A binder for this site on the Lon domain protein (peptidase S16) from Alphaproteobacteria has a mixed surface to satisfy. Strands, helices and loops place greasy side chains beside charged groups and backbone atoms that need hydrogen-bond partners. Nothing here is measured: all structures and effects on binding come from a model.

Target: MLPYFQDMSHPIDPPEDLPLFPLQGVILLPGEILPLNVFEPRYLNMLDDVRRGSGHLGIIQSRSGTDLQQPVLAGTGSVGRLKQWQETGDGRYLISLVGISRFRLVREVERQTPYRVATVDYSLYRDDRLPRAAIEGDHDRLLQLLQAWFKAEDLTADWDSVRATPLATLVDQLSMSAPFPSDDRQALLEARGPAQRLTLILALLAERIAGEAGGAMH

Starting nanobody: QVKLEESGGGSVQAGGSLRLSCAASGHDFSAYSMGWFRQVPGKEREGVARINIFFRITWYADSVRDRFTISQDNAKNTVYLQMNSLKLEDTAIYYCTLGPQSFSYIIEKDLVWGQGTQVTVSS

Co-folded model of the target and the binder:
């Protein structure tokens, strides 16, 4: 019995022409999950098309200060595969995307759709579809900086869980979820891999902690 | 359909305790943050507490820190707010919320909201 026979559009390979969801401050890394609340009519239309088609869409940042009718897009984004979707009862959808691969934006293509579509190039990121490789790095310093920053922000965490998380996974999850400025988050996306992301995160956290110590004017 | 169902509200004397619950259904919420806002009628809603499923990162508003505790049961997709040492100013409608992962801030329009549950604290 095939309970989802009408939903046979689960290709392993992402398409070269990709509907885009521009989002300032949001990135998606391979193997990670991005939840989104979709409410704008053009993106509801896109979601319907994605569900009936390839099941894939592109997450790509729009540039700050260009928030006009057609904001300028970053040069690098990620394709996500729609994992699940549910209506929230008020005309919105809650969705989850799983990151498949980063891509280089090649060109936007004209379509009769309310959302943007682009040709993308995955060739620089073929390793993104492989299982995440373990990395070596200063795990203790990362935890030390996180604990200091959490204390300054009055946050707590399950530090046993943080310590038990593989370093590459921790780095990628922090890249997506910690409140870095959009340009810093784009640099994290564009880093070659988790080892380079770790280097950037250590610098960003150290700078943030130093800035909070020096930001006593509030 | 995604549904957030709050329970556990009610009336209590100042200094007492209540425990709110919010069950989420209709979705896999393993990659989400859940939390609580409250609203006094005629005033703006304010964040009370959040929990990020990732490493159980928690945040509390200053007015409730050390009195309120948020926790989550991932197996039941349920978040709890334990409210101790309740004060008159804690009287409000409490809303369960669901949204993207975030460490420190929430944009209200990105959230899914429950129906709300009344908490009344009397002297």
């Amino acid at each position: 019995m095939l309970p989802y026979f009408q939903d046979m559009s689960h290709p392993i390979d992402p398409p070269e022409d990709l509907p885009l969801f521009p989002l300032q401050g949001v990135i998606l890394l391979p193997g990670e999950i991005l939840p989104l609340n979709v409410f704008e009519p053009r993106y509801l239309n896109m979601l319907d098309d994605v569900r009936r088609g390839s099941g894939h869409l592109g997450i790509i940042q729009s540039r700050s200060g260009t928030d006009l009718q057609q904001p300028v897009l970053a040069g690098t984004g990620s394709v996500g595969r729609l994992k699940q979707w549910q209506e929230t009862g008020d005309g919105r959808y809650l969705i989850s995307l799983v990151g498949i691969s980063r891509f280089r934006l090649v060109r936007e293509v004209e379509r009769q759709t309310p959302y943007r579509v682009a040709t993308v190039d995955y060739s620089l990121y073929r390793d993104d579809r492989l299982p995440r490789a373990a990395i070596e790095g200063d795990h203790d310093r990362l935890l030390q900086l996180l604990q200091a920053w959490f204390k300054a922000e009055d946050l707590t965490a399950d530090w046993d869980s943080v310590r038990a998380t593989p370093l590459a996974t921790l780095v990628d999850q922090l890249s997506m979820s910690a409140p870095f400025p959009s340009d810093d988050r784009q640099a994290l996306l564009e880093a070659r891999g988790p080892a380079q992301r770790l280097t950037l995160i250590l610098a960003l956290l150290a700078e943030r902690i130093a800035g909070e110590a020096g930001g006593a004017m509030h | 359909q995604v549904k957030l169902e709050e329970s556990g509200g009610g009336s209590v004397q100042a200094g007492g305790s209540l425990r709110l619950s919010c069950a989420a259904s209709g979705h896999d919420f393993s990659a989400y943050s859940m939390g609580w806002f409250r609203q006094v009628p005629g005033k703006e809603r304010e964040g009370v507490a959040r929990i990020n499923i990732f490493f159980r990162i928690t945040w509390y508003a200053d007015s409730v820190r050390d009195r309120f505790t948020i926790s989550q049961d991932n197996a039941k997709n349920t978040v709890y707010l334990q409210m101790n040492s309740l004060k008159l100013e804690d009287t409000a409608i409490y809303y369960c919320t669901l949204g993207p992962q975030s460490f420190s801030y929430i944009i209200e329009k990105d959230l899914v909201w429950g129906q709300g549950t009344q908490v009344t604290v009397s002297s």

Numbering runs sequentially along each chain, without an antibody scheme. Every mutation is in the binder, and each variant is built on and compared with the best design so far.

## Variant 1: positions 55 and 100

Should F55L+P100R be avoided?

Result: No, it boosts predicted binding and becomes the best design so far. In CDR3, Pro100 only grazes target Pro35, whereas the longer Arg100 lies against it. In CDR2, Leu55 keeps touching target Leu170 but gives up Phe55's contact with Val162 and backbone hydrogen bond to Asp158. Arginine's reach may explain the gain, though neither mutation is tested alone.

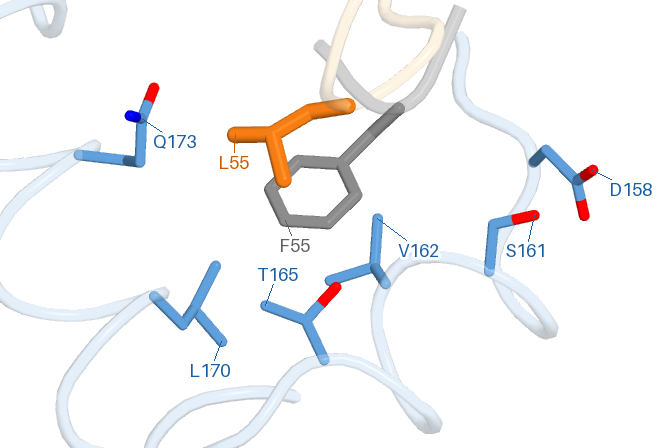
F55L near target Asp158, Val162 and Leu170, with the old side chain gray, the new one orange and target residues blue. Only one of the repeated predictions is pictured each time, with dashes for its possible hydrogen bonds; the text goes by what most predictions agree on, which may be fewer bonds.

## Variant 2: positions 104 and 112

Does S104G+V112Y make this binder stickier to the target?

Result: No, it is predicted to be about equally sticky, and is not kept. Tyr112 meets target Thr88 more fully than valine does. However, Gly104 loses serine's contact with target Pro179, and binder Val2 loses its backbone bond to target Glu87. These shifts may cancel.

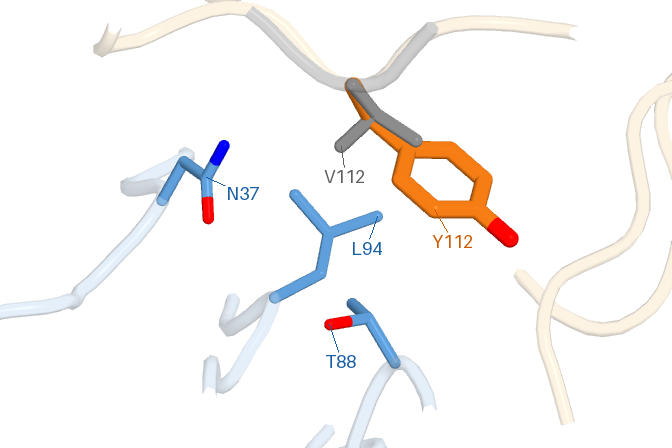
V112Y beside target Asn37, Thr88 and Leu94.

## Variant 3: positions 28, 57, 110 and 111

Is D28P+I57T+D110E+L111R a help, a hindrance or neither?

Result: A large hindrance to predicted binding, so it is dropped. The model finds no reliable placement for the binder. Proline cannot reproduce binder Asp28's salt bridge to target Lys83, and threonine brings a hydroxyl to where Ile57 meets greasy target Phe150 and Leu155. Binder positions 110 and 111 previously bond to target Asn37 through their backbones. Any of the mutations could contribute.

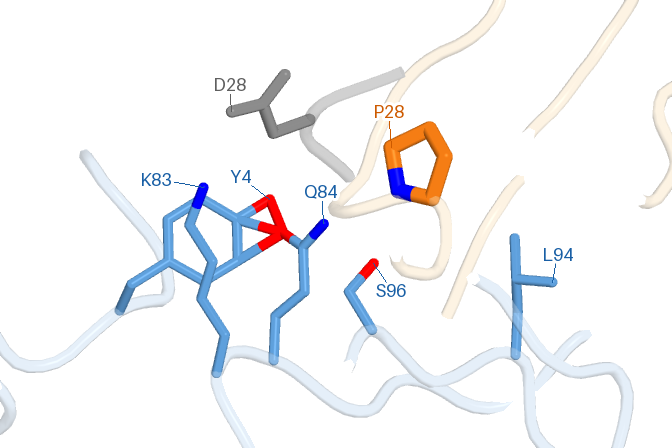
D28P, overlaid on the earlier pose, near target Lys83 and Gln84.

## Variant 4: positions 98 and 100

How does predicted affinity change with L98Y+R100L?

Result: It falls, and the pair is discarded. Leu100 only brushes target Pro35, where arginine sits snugly. Tyr98 loses even leucine's faint contact with target Leu94. Both CDR3 positions engage less, suggesting that hydrophobicity or bulk achieves little unless it reaches the target.

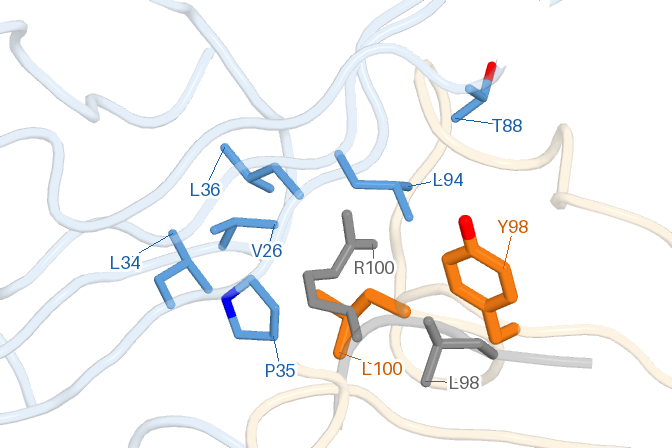
R100L and L98Y near target Pro35 and Leu94.

## Variant 5: positions 28, 54, 57 and 101

With D28V+F54T+I57Y+Q101N, would the complex be more or less stable?

Result: Much less stable in the model, with no trustworthy pose, so it is set aside. Val28 has no charge to offer target Lys83, and Tyr57 may crowd target Phe150 and Leu155. Shorter side chains also replace binder Phe54, which rests on target Thr169 and Gln173, and binder Gln101, which hydrogen-bonds to target Ser177. The effects cannot be separated.

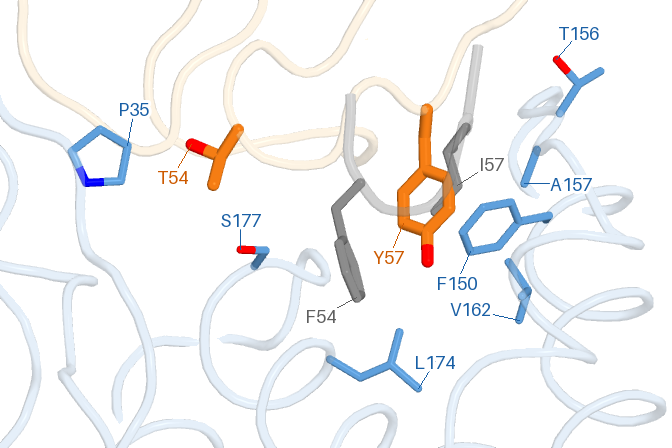
I57Y and F54T, shown with target Phe150, Thr156 and Leu174.

## Variant 6: positions 28 and 32

Should D28E+Y32R be avoided?

Result: Yes, predicted binding drops sharply and the pose becomes uncertain, so neither mutation stays. Glu28 preserves the charge facing target Lys83 but lengthens the side chain. In the same CDR1 loop, Tyr32 covers target Pro35 and Leu94 and hydrogen-bonds to Ser96. Arginine's charge may suit that largely nonpolar spot poorly.

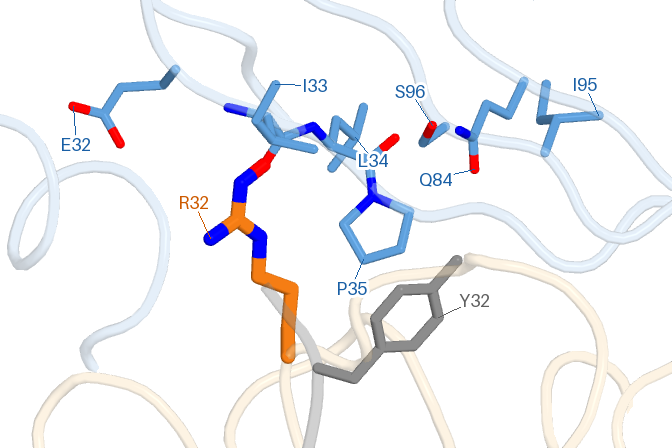
Y32R near target Pro35, Ile95 and Ser96.

## Variant 7: positions 103 and 112

Does F103Y+V112P make the binder stickier?

Result: No, the model finds it less sticky, and it is not adopted. Binder Phe103 nestles among target Trp149, Phe150, Leu174, Ser177, Ala178 and Pro179; tyrosine retains only Pro179. Its hydroxyl is probably unwelcome in this hydrophobic pocket. Pro112 makes no lasting contact and binder Arg100 leaves target Pro35, so the loss may have several sources.

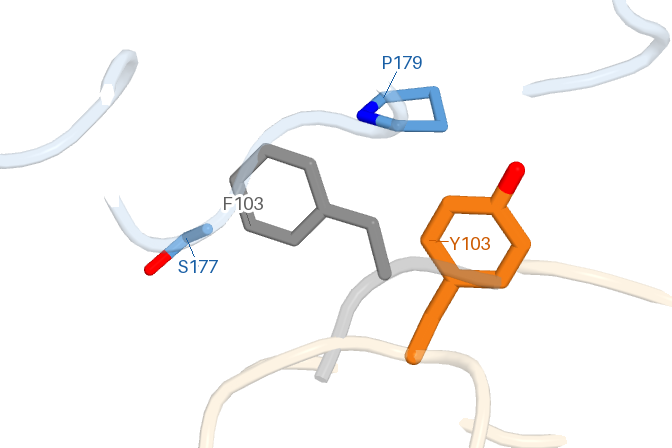
F103Y beside target Ser177 and Pro179, with the old binder overlaid on the new pose.

## Variant 8: positions 100 and 103

What is the verdict on R100D+F103G: help, hindrance or neither?

Result: A predicted hindrance, so it is left behind. Asp100 trades target Pro35 for Leu36 and a hydrogen bond to the Asn37 backbone. Gly103 has no side chain to fill phenylalanine's pocket and merely skims target Gly25. The vacated pocket likely outweighs the new bond.

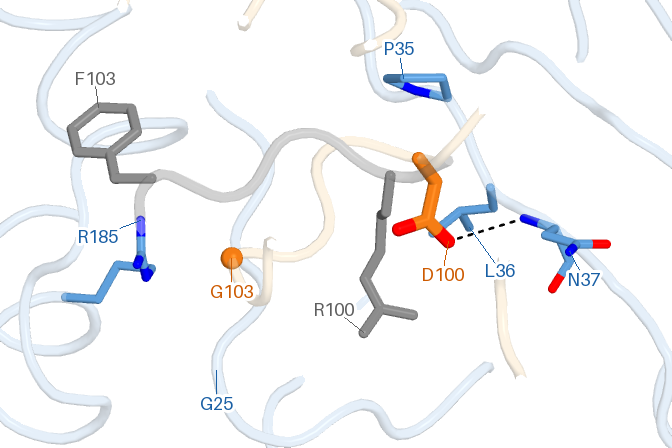
F103G and R100D near target Gly25, Leu36 and Asn37, with the old binder overlaid on the new pose.

## Variant 9: positions 54 and 57

What happens to predicted affinity with F54R+I57V?

Result: It rises, making this the best design so far. Arg54 still touches target Gln173 and, while losing phenylalanine's contact with Thr169, forms a salt bridge with Glu32. Val57 keeps isoleucine's contacts with target Phe150 and Leu155, and binder Gln101 now meets target Pro35. The new charge pair is a plausible, unisolated cause.

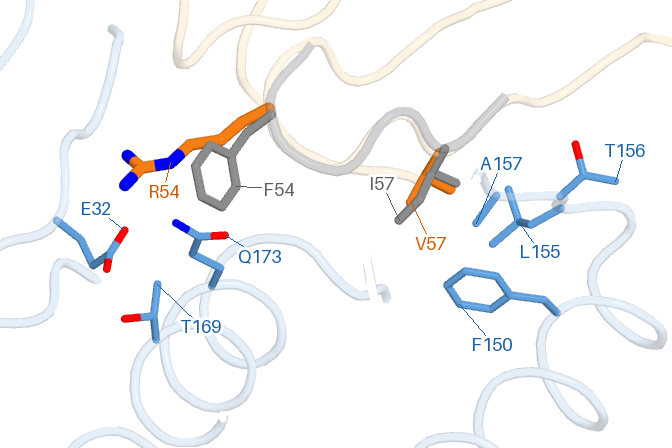
I57V and F54R with target Glu32, Phe150, Leu155 and Gln173.

## Variant 10: positions 110 and 111

Would D110Y+L111Y leave the complex more or less stable?

Result: Less stable, by prediction, so the pair is not kept. Both binder positions lose their backbone hydrogen bonds to target Asn37, and binder Lys109 loses its own to target Arg92. Two adjacent rings may shift this stretch of CDR3, even though its bonds use the backbone.

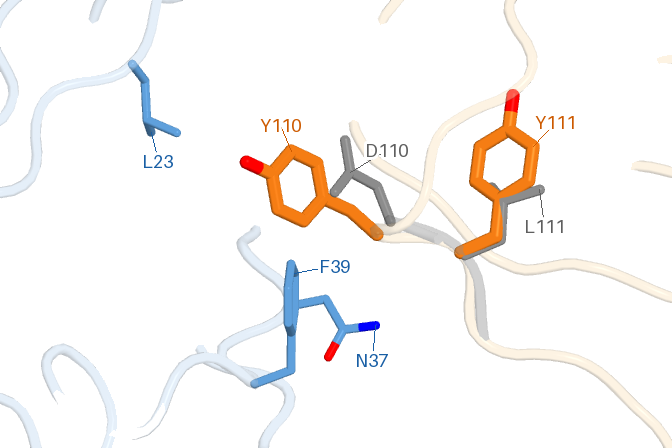
L111Y and D110Y near target Asn37 and Phe39.

## Variant 11: positions 26 and 57

Is G26W+V57H one to avoid?

Result: Yes, modelled binding drops steeply, and it is discarded. Unlike glycine, Trp26 spreads over target Gln84, Trp85, Gln86, Leu94 and Ile95, but neighbouring binder His27 loses its hold on Gln84 and Leu94. The more polar His57 keeps target Phe150 while swapping Leu155 for Ala157. The new contacts seem to displace more useful ones.

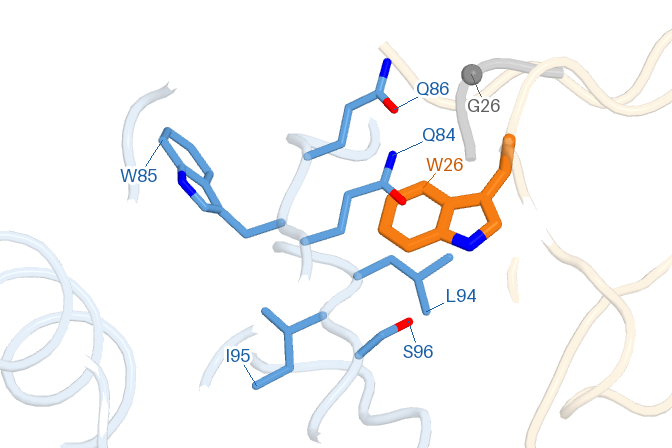
G26W beside target Gln84, Trp85, Gln86 and Leu94.

## Variant 12: positions 102 and 112

Does S102T+V112L make for a stickier binder?

Result: No, it is computed to be less sticky and is dropped. Thr102 grazes target Ser177 as serine does, and Leu112 meets target Thr88 as valine does. Binder Gln101 slips off target Pro35, but otherwise the contacts offer little explanation.

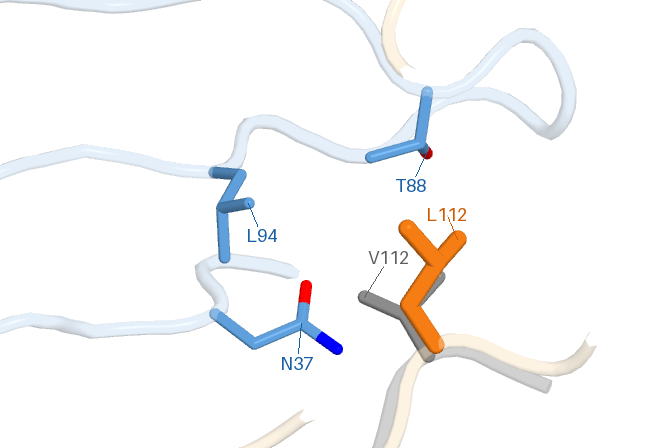
V112L near target Asn37, Thr88 and Leu94.

## Variant 13: positions 31 and 111

Does A31I+L111E help binding, hinder it or neither?

Result: Neither, according to the model, so the best design so far stands. Ile31 extends alanine's contact with target Ile33 to Pro35, and Glu111 preserves the backbone bond to target Asn37. Binder His27, Asp28 and Tyr32 each lose a hydrogen bond, perhaps offsetting the extra packing.

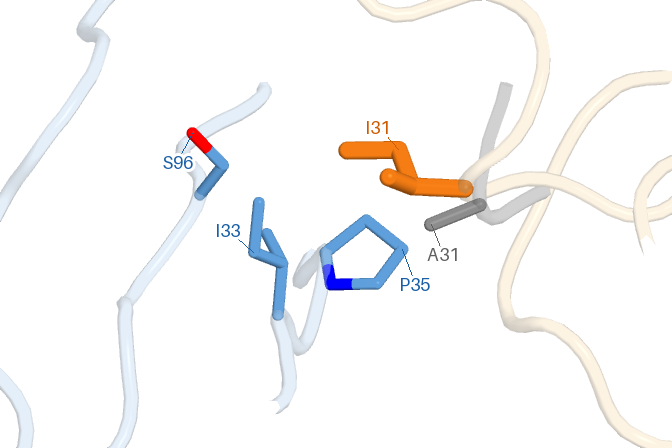
A31I beside target Ile33, Pro35 and Ser96.

## Variant 14: positions 32, 104, 107 and 111

How does predicted affinity respond to Y32V+S104V+I107D+L111Y?

Result: It rises, and all four mutations are kept. Val32 retains target Pro35 but gives up tyrosine's contact with Leu94 and hydrogen bonds to Ile95 and Ser96. Meanwhile binder Arg100 gains target Val26 and Leu34, and binder His27 gains target Ile95, possibly because valine leaves more room.

Val104 offers target Pro179 a greasier partner than serine, and position 107 makes no stable contact before or after. Tyr111 keeps the backbone bond to target Asn37, so tyrosine can be accommodated here. No single mutation can be credited.

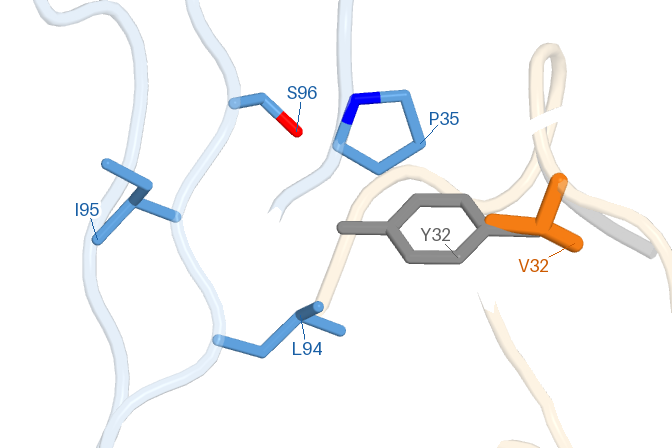
Y32V near target Pro35, Leu94, Ile95 and Ser96.

## What the target wants

Variant 14 is the best overall, with a confidently modelled interface and far better predicted binding than the start. It carries Y32V+F54R+F55L+I57V+P100R+S104V+I107D+L111Y.

Final nanobody: QVKLEESGGGSVQAGGSLRLSCAASGHDFSAVSMGWFRQVPGKEREGVARINIRLRVTWYADSVRDRFTISQDNAKNTVYLQMNSLKLEDTAIYYCTLGRQSFVYIDEKDYVWGQGTQVTVSS

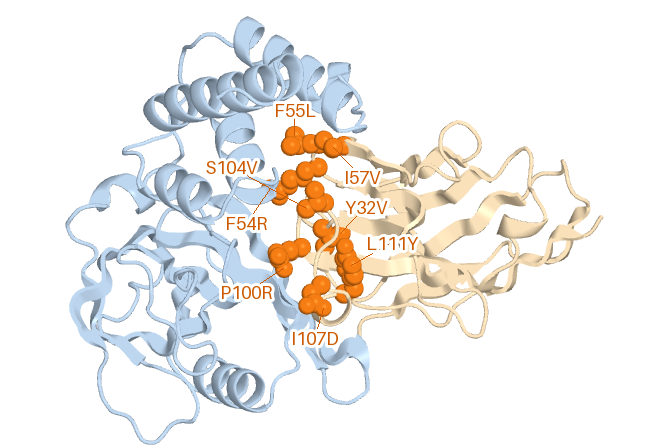
The whole final complex, with the target pale blue, the binder pale orange and side chains that differ from the start as orange spheres.

The predictions favor phenylalanine at binder position 103, in the pocket around target Phe150, Leu174 and Pro179, and valine or isoleucine at 57, against target Phe150 and Leu155. They favor arginine at 54, pairing with target Glu32, and at 100, reaching across target Val26, Leu34 and Pro35, with a compact nonpolar residue at 32. Binder Asp28 by target Lys83 and His27 on the adjoining strands appear worth preserving, as does position 111's backbone bond to target Asn37.

They disfavor replacing binder Asp28 or Phe103, polar or aromatic side chains at 57, tryptophan at 26, arginine at 32, and tyrosines at both 110 and 111. Since every variant combines mutations, these position-by-position preferences remain inferences.